The target is a Uma2 family endonuclease from Cyanophyceae.

Target sequence: MVQVIQKTLTLDEFLQLPETKPASEYIDGQIIQKPIPQGKHSIVQSELVPAINIVVKQKKIARAFPELRCTFGGRSIVPDIAVFLWSKIPRDENGEVSNTFLIFPDWTIEILSPAQNQTKVTKNILHCLNYGTQFVVIVVLL

Starting nanobody, numbered sequentially rather than by an antibody scheme: QVQLVESGGGLVQVGGSLRLSCVVSGSISDNYIIGWYRQAPGKRREMVADIARSGSSYYAGSVKGRFTISRDNAKKTSYLQMNNVKPEDTGVYYCRLASSREYWGQGTQVTVSS

Predicted structure:
């Protein structure tokens, strides 16, 4: 059997690559591209973000972000929806929301379709919880 | 207003041990990630290890089994115990804290002599 030796990228090397569409994640030394969202997934994601923000943004409690890259614990993941408490939102030198999030979100929401790799989603959930994420909400599409 | 001060760097022989410390000063909630990065001459800065408040930790493959990260939340201090050091461990070691902002220390030099 011919064994192919593949170069694996470090996290830092992965982060220097151009972003892909759909986004790629860095998990356990592997680059895994997220599946292309289909109609039901897109509707739920696009409606949940503003629904959450209507409740929490006005009082500066928290903010929901769709498809936000979060890099922590040697991994770089892109939850379907990440929610950050207001005081935890990374800010740049101008006080604006940073483009780079190098910490775990306070909540995540994962929207599961039948085509998704459930093992990868479970690994992401456990990684978030282990690092300090308070809640993970799972929305299962049938 | 948050500052990180590293200490413990220096010269160490191959196979030896060294312990780095990083003290966090300033007002910050303790739900942060703290860790260590290193940069060798001519190379990019690379992650070495990090640790969450809970004690959950990650190690780069190149140091796993040889280095141990820990934190003392009461003292606001992170430690990197470097055992069985190799020439490729030579570099400047930076403490990093991630919260609502990213904070870096000034770096401490570790030199592994053969």
């Amino acid at each position: 059997m011919v064994q192919v030796i593949q170069k694996t990228l470090t996290l830092d090397e992965f982060l220097q690559l151009p972003e892909t569409k759909p986004a790629s994640e860095y998990i356990d030394g592997q680059i895994i591209q997220k599946p292309i969202p289909q109609g039901k997934h897109s509707i739920v994601q696009s409606e949940l973000v503003p629904a959450i923000n209507i409740v929490v943004k006005q009082k500066k409690i928290a903010r929901a972000f769709p498809e936000l890259r979060c890099t922590f614990g040697g991994r770089s993941i892109v939850p379907d929806i990440a929610v950050f408490l207001w005081s935890k939102i990374p800010r740049d030198e101008n006080g604006e929301v940073s483009n780079t999030f190098l910490i775990f979100p306070d909540w995540t929401i994962e929207i599961l379709s039948p085509a998704q790799n459930q093992t990868k989603v479970t690994k992401n959930i456990l990684h978030c919880l282990n690092y300090g994420t308070q809640f993970v909400v799972i929305v299962v599409l049938l | 207003q948050v500052q990180l001060v590293e200490s413990g760097g220096g010269l160490v022989q191959v196979g030896g041990s060294l312990r780095l410390s990083c003290v966090v000063s300033g007002s910050i909630s303790d739900n942060y990630i703290i860790g260590w990065y290193r940069q060798a001459p001519g190379k990019r800065r690379e992650m070495v290890a990090d640790i969450a408040r809970s004690g959950s930790s990650y190690y780069a493959g190149s140091v796993k089994g040889r280095f141990t990260i820990s934190r003392d939340n009461a003292k606001k201090t992170s430690y990197l115990q470097m055992n069985n050091v190799k020439p490729e461990d030579t570099g400047v070691y930076y403490c990093r804290l991630a919260s609502s902002r990213e904070y870096w220390g000034q770096g401490t030099q570790v030199t592994v002599s053969s």

None of these binders has been made or assayed, so every structure and binding effect below is a prediction.

The first step combines Tyr32Trp in CDR1, Ser56Asn in CDR2 and Ser100Lys in CDR3, and predicted affinity decreases sharply. Position 32 has no steady contact with either ring. Asn56 still lies against the target's Asn130 but loses the serine's hydrogen bond to its backbone. Ser100 rests on the target's Lys88 and makes a backbone hydrogen bond with Arg91, whereas Lys100 only grazes Ser87 and Lys88. Charge repulsion may contribute, but no replacement is isolated. The starting design remains the template, the best design so far, on which the next step builds.

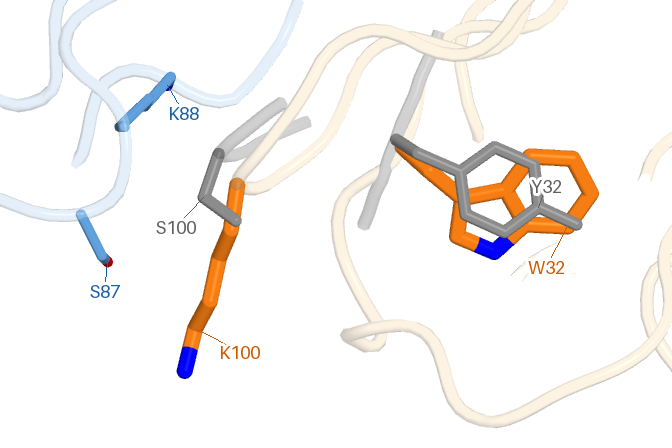
Ser100Lys and Tyr32Trp near the target's Ser87 and Lys88, with old side chains gray, new ones orange and target residues blue. Dashes in these pictures mark polar contacts in a single prediction; only those that persist from model to model count as bonds in the text.

Next come Ser54Thr and Ser57Ala in CDR2 with Ser99Ala in CDR3. Predicted affinity is essentially unchanged. Thr54 keeps the hydrogen bond to the target's Asn130 backbone, while positions 57 and 99 only skim the target before and after. None is carried forward.

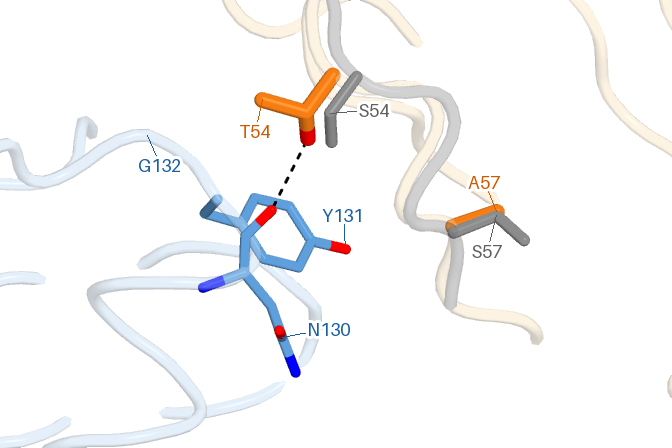
Ser54Thr and Ser57Ala with the target's Asn130, Tyr131 and Gly132.

With Ser54Thr alone, predicted affinity increases. Both residues hydrogen-bond to the backbone of the target's Asn130, so the contacts do not explain the gain. Threonine keeps the hydroxyl and adds a branching methyl, which might steady the loop. Thr54 enters the template.

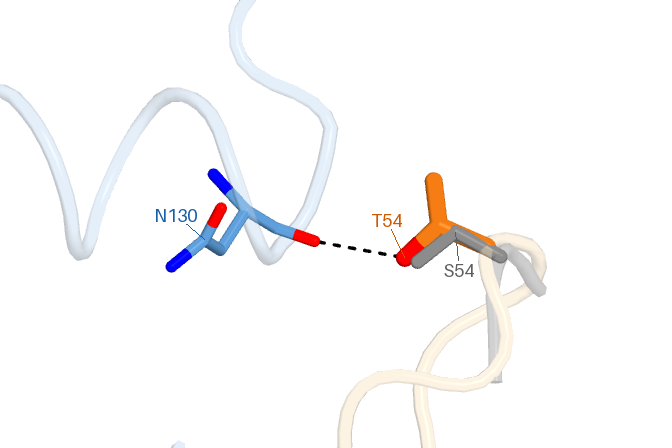
Ser54Thr beside the target's Asn130.

Ala52Thr, in CDR2, is strongly disfavored by the calculation. Ala52 sits against the target's Tyr131, but the threonine meets Phe104 instead and the pose shifts. The binder's Asp50 and Thr54 lose their hydrogen bonds to the target backbone at Gly73 and Asn130, and new contacts from its Asn31 and Tyr58 evidently do not compensate. A branched side chain seems too large here, and Ala52 stays.

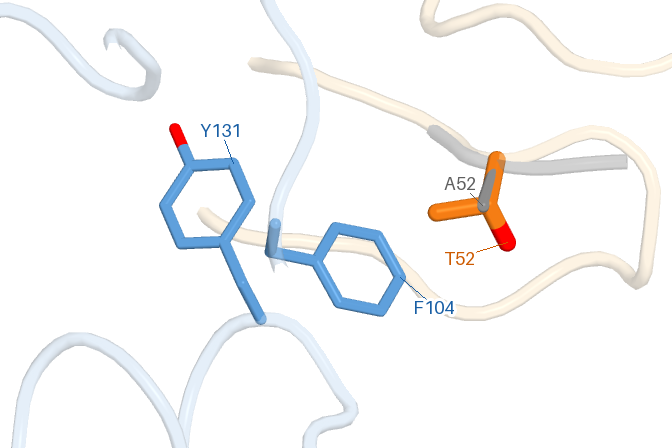
Ala52Thr with the target's Phe104 and Tyr131.

Tyr58Asp, also in CDR2, gives a much lower predicted affinity. The tyrosine covers the target's Gly73 and Gly74 while its backbone hydrogen-bonds to Tyr131. With aspartate the binder cannot be placed reliably, so the new contacts are unknown. Glycines leave flat backbone exposed, which plausibly suits a ring better than a short, charged group. The replacement is dropped.

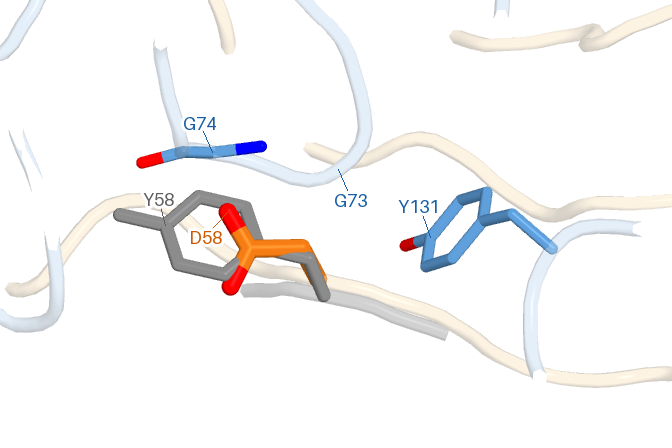
Tyr58Asp with the target's Gly73, Gly74 and Tyr131.

The following step makes Tyr32Glu, Asp50Glu and Thr54Phe together, and predicted affinity falls steeply. Again no trustworthy pose emerges. In the template, Asp50 of CDR2 hydrogen-bonds to the target's Tyr131 and Gly73 backbone, and Thr54 to the Asn130 backbone. Glutamate may overreach, and phenylalanine has no hydroxyl to offer, but neither these effects nor that of the added charge at 32 can be separated. The template is unchanged.

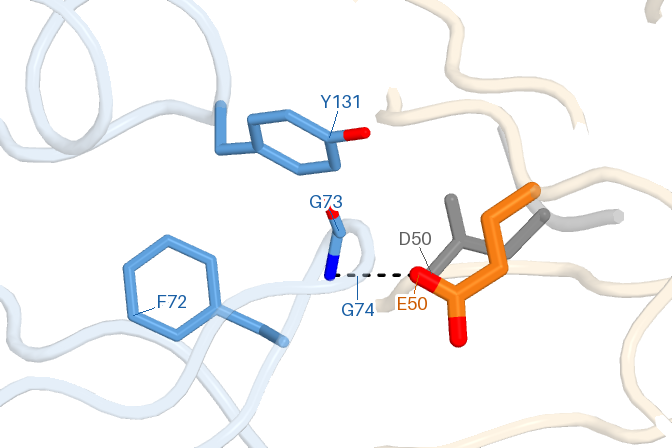
Asp50Glu with the target's Phe72, Gly73, Gly74 and Tyr131.

Ser56Gly, Tyr58Phe and Ser100Ala together raise predicted affinity. Each removes a hydroxyl, and the pose shifts. Gly56 gives up the serine's hydrogen bond and only brushes the target's Asn130 and Tyr131. The ring at 58 moves from the target's glycine pair to Tyr131, and position 100 trades Ser87 and Lys88 for Pro90, a reasonable partner for a methyl group. The binder's framework Arg44 also gains a salt bridge to the target's Glu13, although other contacts are lost. The credit belongs to the set, and all three join the template.

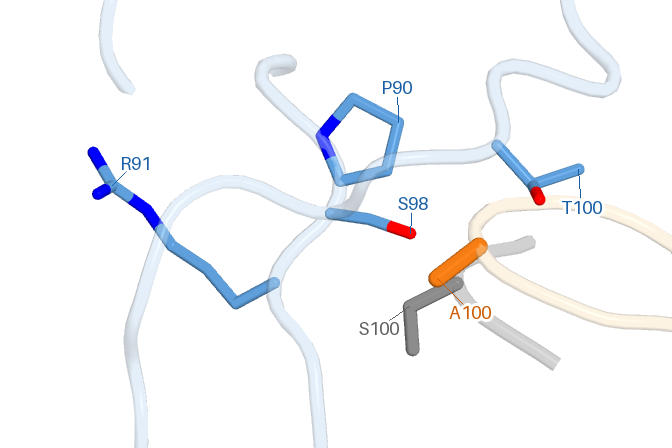
Ser100Ala with the target's Pro90, Arg91, Ser98 and Thr100.

Thr54Ser, Gly56Ser and Ala100Ser then restore three serines, and predicted affinity is far lower. Thr54, which now bonds to the target's Tyr131 backbone and touches Gly132, gives way to a serine bonded to Asn130. Ser56 leans on the target's Tyr131, and position 100 returns from Pro90 to Lys88. Only Phe58 distinguishes this variant from the start, so it apparently cannot sustain the gains alone. The template keeps Thr54, Gly56 and Ala100.

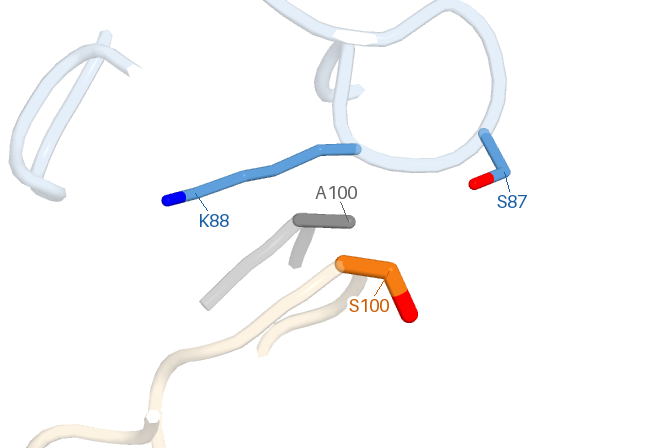
Ala100Ser near the target's Ser87 and Lys88.

For Ala52Gly, predicted affinity increases greatly. In the current template Ala52 presses against the target's Phe104, whereas glycine makes only a light contact with Tyr131. The pose shifts, and the binder's Asn31 in CDR1 gains hydrogen bonds to the target's Lys88 and Asp106 plus contact with Phe104, while the Arg44 salt bridge disappears. Removing the methyl probably lets the loops settle closer, which fits the penalty for threonine here. Gly52 is carried forward.

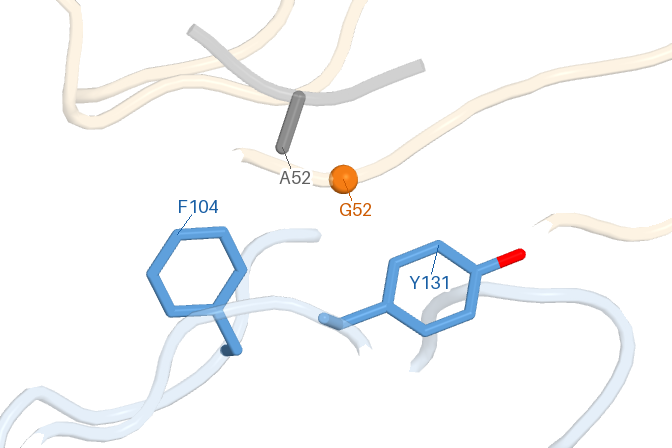
Ala52Gly with the target's Phe104 and Tyr131.

The calculation heavily disfavors Gly56Leu. Gly56 now makes a backbone-to-backbone hydrogen bond with the target's Asn130. Leucine lies against Asn130 and Tyr131, and its backbone bonds to Tyr131 instead. Meanwhile the binder's Asn31 leaves the target's Lys88 and Asp106 for Gly132. Extra bulk in CDR2 thus appears to cost good hydrogen bonds in CDR1, and glycine is retained.

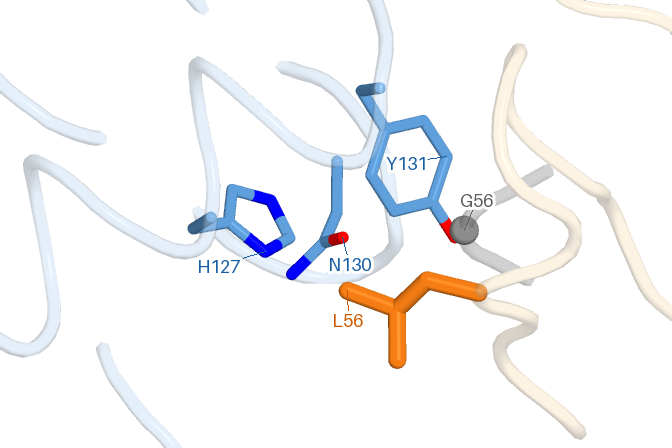
Gly56Leu with the target's His127, Asn130 and Tyr131.

Ser57Val leaves predicted affinity about where it was. Either side chain has only marginal contact with the target's Tyr131, so the added hydrophobic surface seems to have little to cover. The template keeps serine.

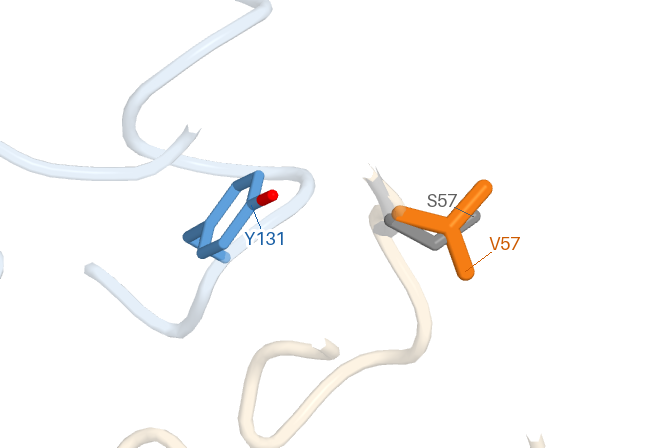
Ser57Val near the target's Tyr131.

With Asp50Ala, predicted affinity drops substantially. Aspartate both touches and hydrogen-bonds to the target's Tyr131, whose hydroxyl is a natural partner for a carboxylate. Alanine cannot make that bond, and the binder adopts a different pose, with position 50 faintly contacting the target's Leu9 and Leu17. This single replacement suggests that Asp50 anchors the binding mode, and it stays.

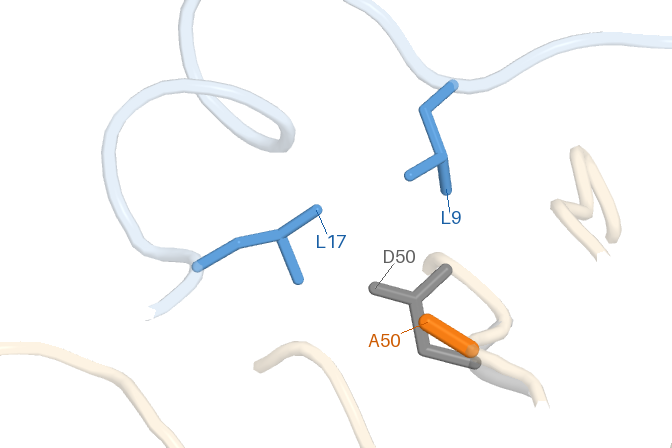
Asp50Ala with the target's Leu9 and Leu17.

Ser99Ala on its own is neither favored nor disfavored by the calculation. Both residues just graze the target's Lys88 and Ile103, and the hydroxyl has no evident job. The replacement is not kept.

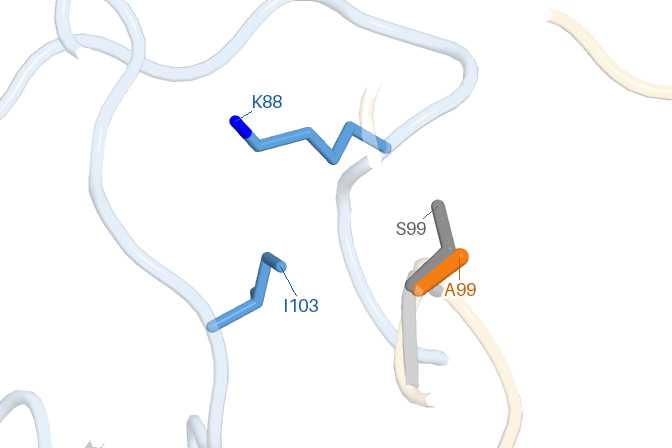
Ser99Ala near the target's Lys88 and Ile103.

Combining Gly52Asn, Thr54Arg and Ser99Phe makes predicted affinity much lower. Asn52 adds contact with the target's Phe104 and a hydrogen bond to the Tyr131 backbone, and Phe99 spreads over Lys88, Pro90 and Ile103. However, Arg54 only skims the target's Gln134, abandoning threonine's hydrogen bonds to the backbone of Leu129, Asn130 and Gly132. The pose shifts, and the binder's Asn31 again loses its bonds to Lys88 and Asp106. Crowding at 52 would fit the earlier steps, though it is not isolated here. All three are discarded.

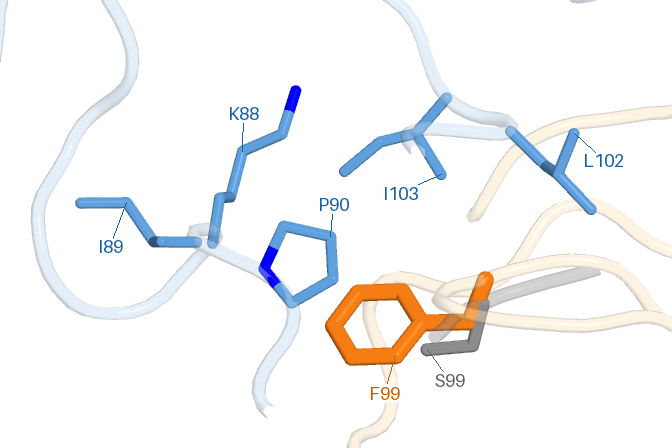
Ser99Phe with the target's Lys88, Ile89, Pro90, Leu102 and Ile103.

Ala100Phe has no appreciable effect on predicted affinity. The ring rests against the target's Lys88 just as the methyl does and finds no new partner, which suggests an open edge with room to spare. Ala100 remains.

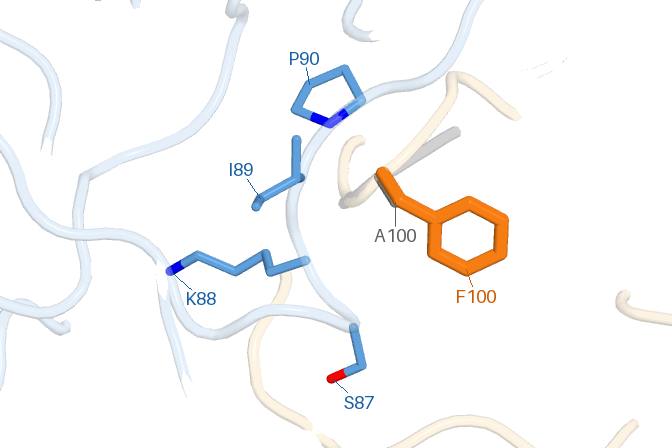
Ala100Phe with the target's Ser87, Lys88, Ile89 and Pro90.

After Ile51Val and Thr54His in CDR2 and Arg96Lys in CDR3, predicted affinity is roughly the same. Position 51 stays at the fringe of the target's Tyr131, and Lys96 loses arginine's slight contact with Leu102. His54 keeps the hydrogen bond to the target's Leu129 backbone, lies against Asn130 and Gly132, and bonds backbone to backbone with Tyr131. Histidine may therefore cover much of threonine's role, but the template does not change.

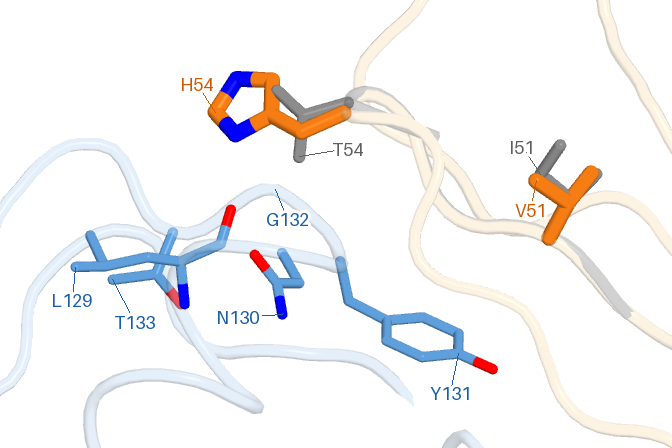
Thr54His and Ile51Val with the target's loop region from Leu129 to Thr133.

Arg53Leu, in CDR2, is neutral in the calculation. Leucine loses arginine's contact and hydrogen bond with the target's Gly132 but preserves the backbone-to-backbone bond with Tyr131. The main chain seems to matter more than the side chain here, and Arg53 stays.

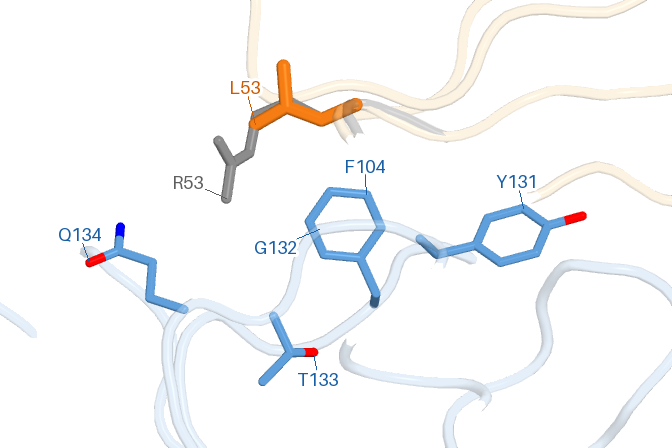
Arg53Leu with the target's Phe104, Tyr131, Gly132, Thr133 and Gln134.

The best design overall carries Ala52Gly, Ser54Thr, Ser56Gly, Tyr58Phe and Ser100Ala. Its predicted affinity is far higher than the starting nanobody's, and its interface is modelled with confidence.

Final sequence: QVQLVESGGGLVQVGGSLRLSCVVSGSISDNYIIGWYRQAPGKRREMVADIGRTGGSFYAGSVKGRFTISRDNAKKTSYLQMNNVKPEDTGVYYCRLASAREYWGQGTQVTVSS

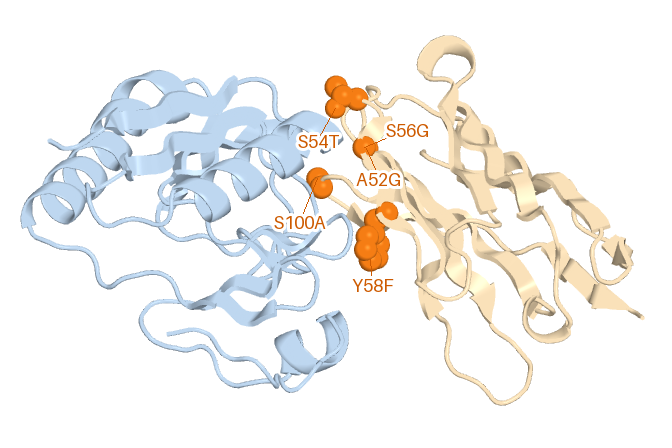
The final complex, with the target pale blue, the binder pale orange and side chains that differ from the start as orange spheres.

For this target, the predictions favor a compact CDR2 that fits closely along Leu129 to Gly132, with Tyr131 as the central partner. On the binder, that means aspartate at 50 to hydrogen-bond with this tyrosine, glycine at 52 and 56 to allow a close approach, and threonine at 54 to bond with the target backbone, with histidine a possible alternative. Position 58 appears to need an aromatic ring over the target's Gly73 and Gly74. In CDR1, the polar Asn31 reaches the target's Lys88 and Asp106, while the hydrophobic Ile33 sits among Phe72, Ile103, Phe104 and Tyr131, although neither binder residue was varied.

Binder positions 53, 57, 99 and 100 tolerate the single replacements tried, with little predicted gain. The calculation argues against removing the carboxylate at 50, putting aspartate at 58, or adding bulk at 52 or 56, where new local contacts come at the expense of hydrogen bonds elsewhere.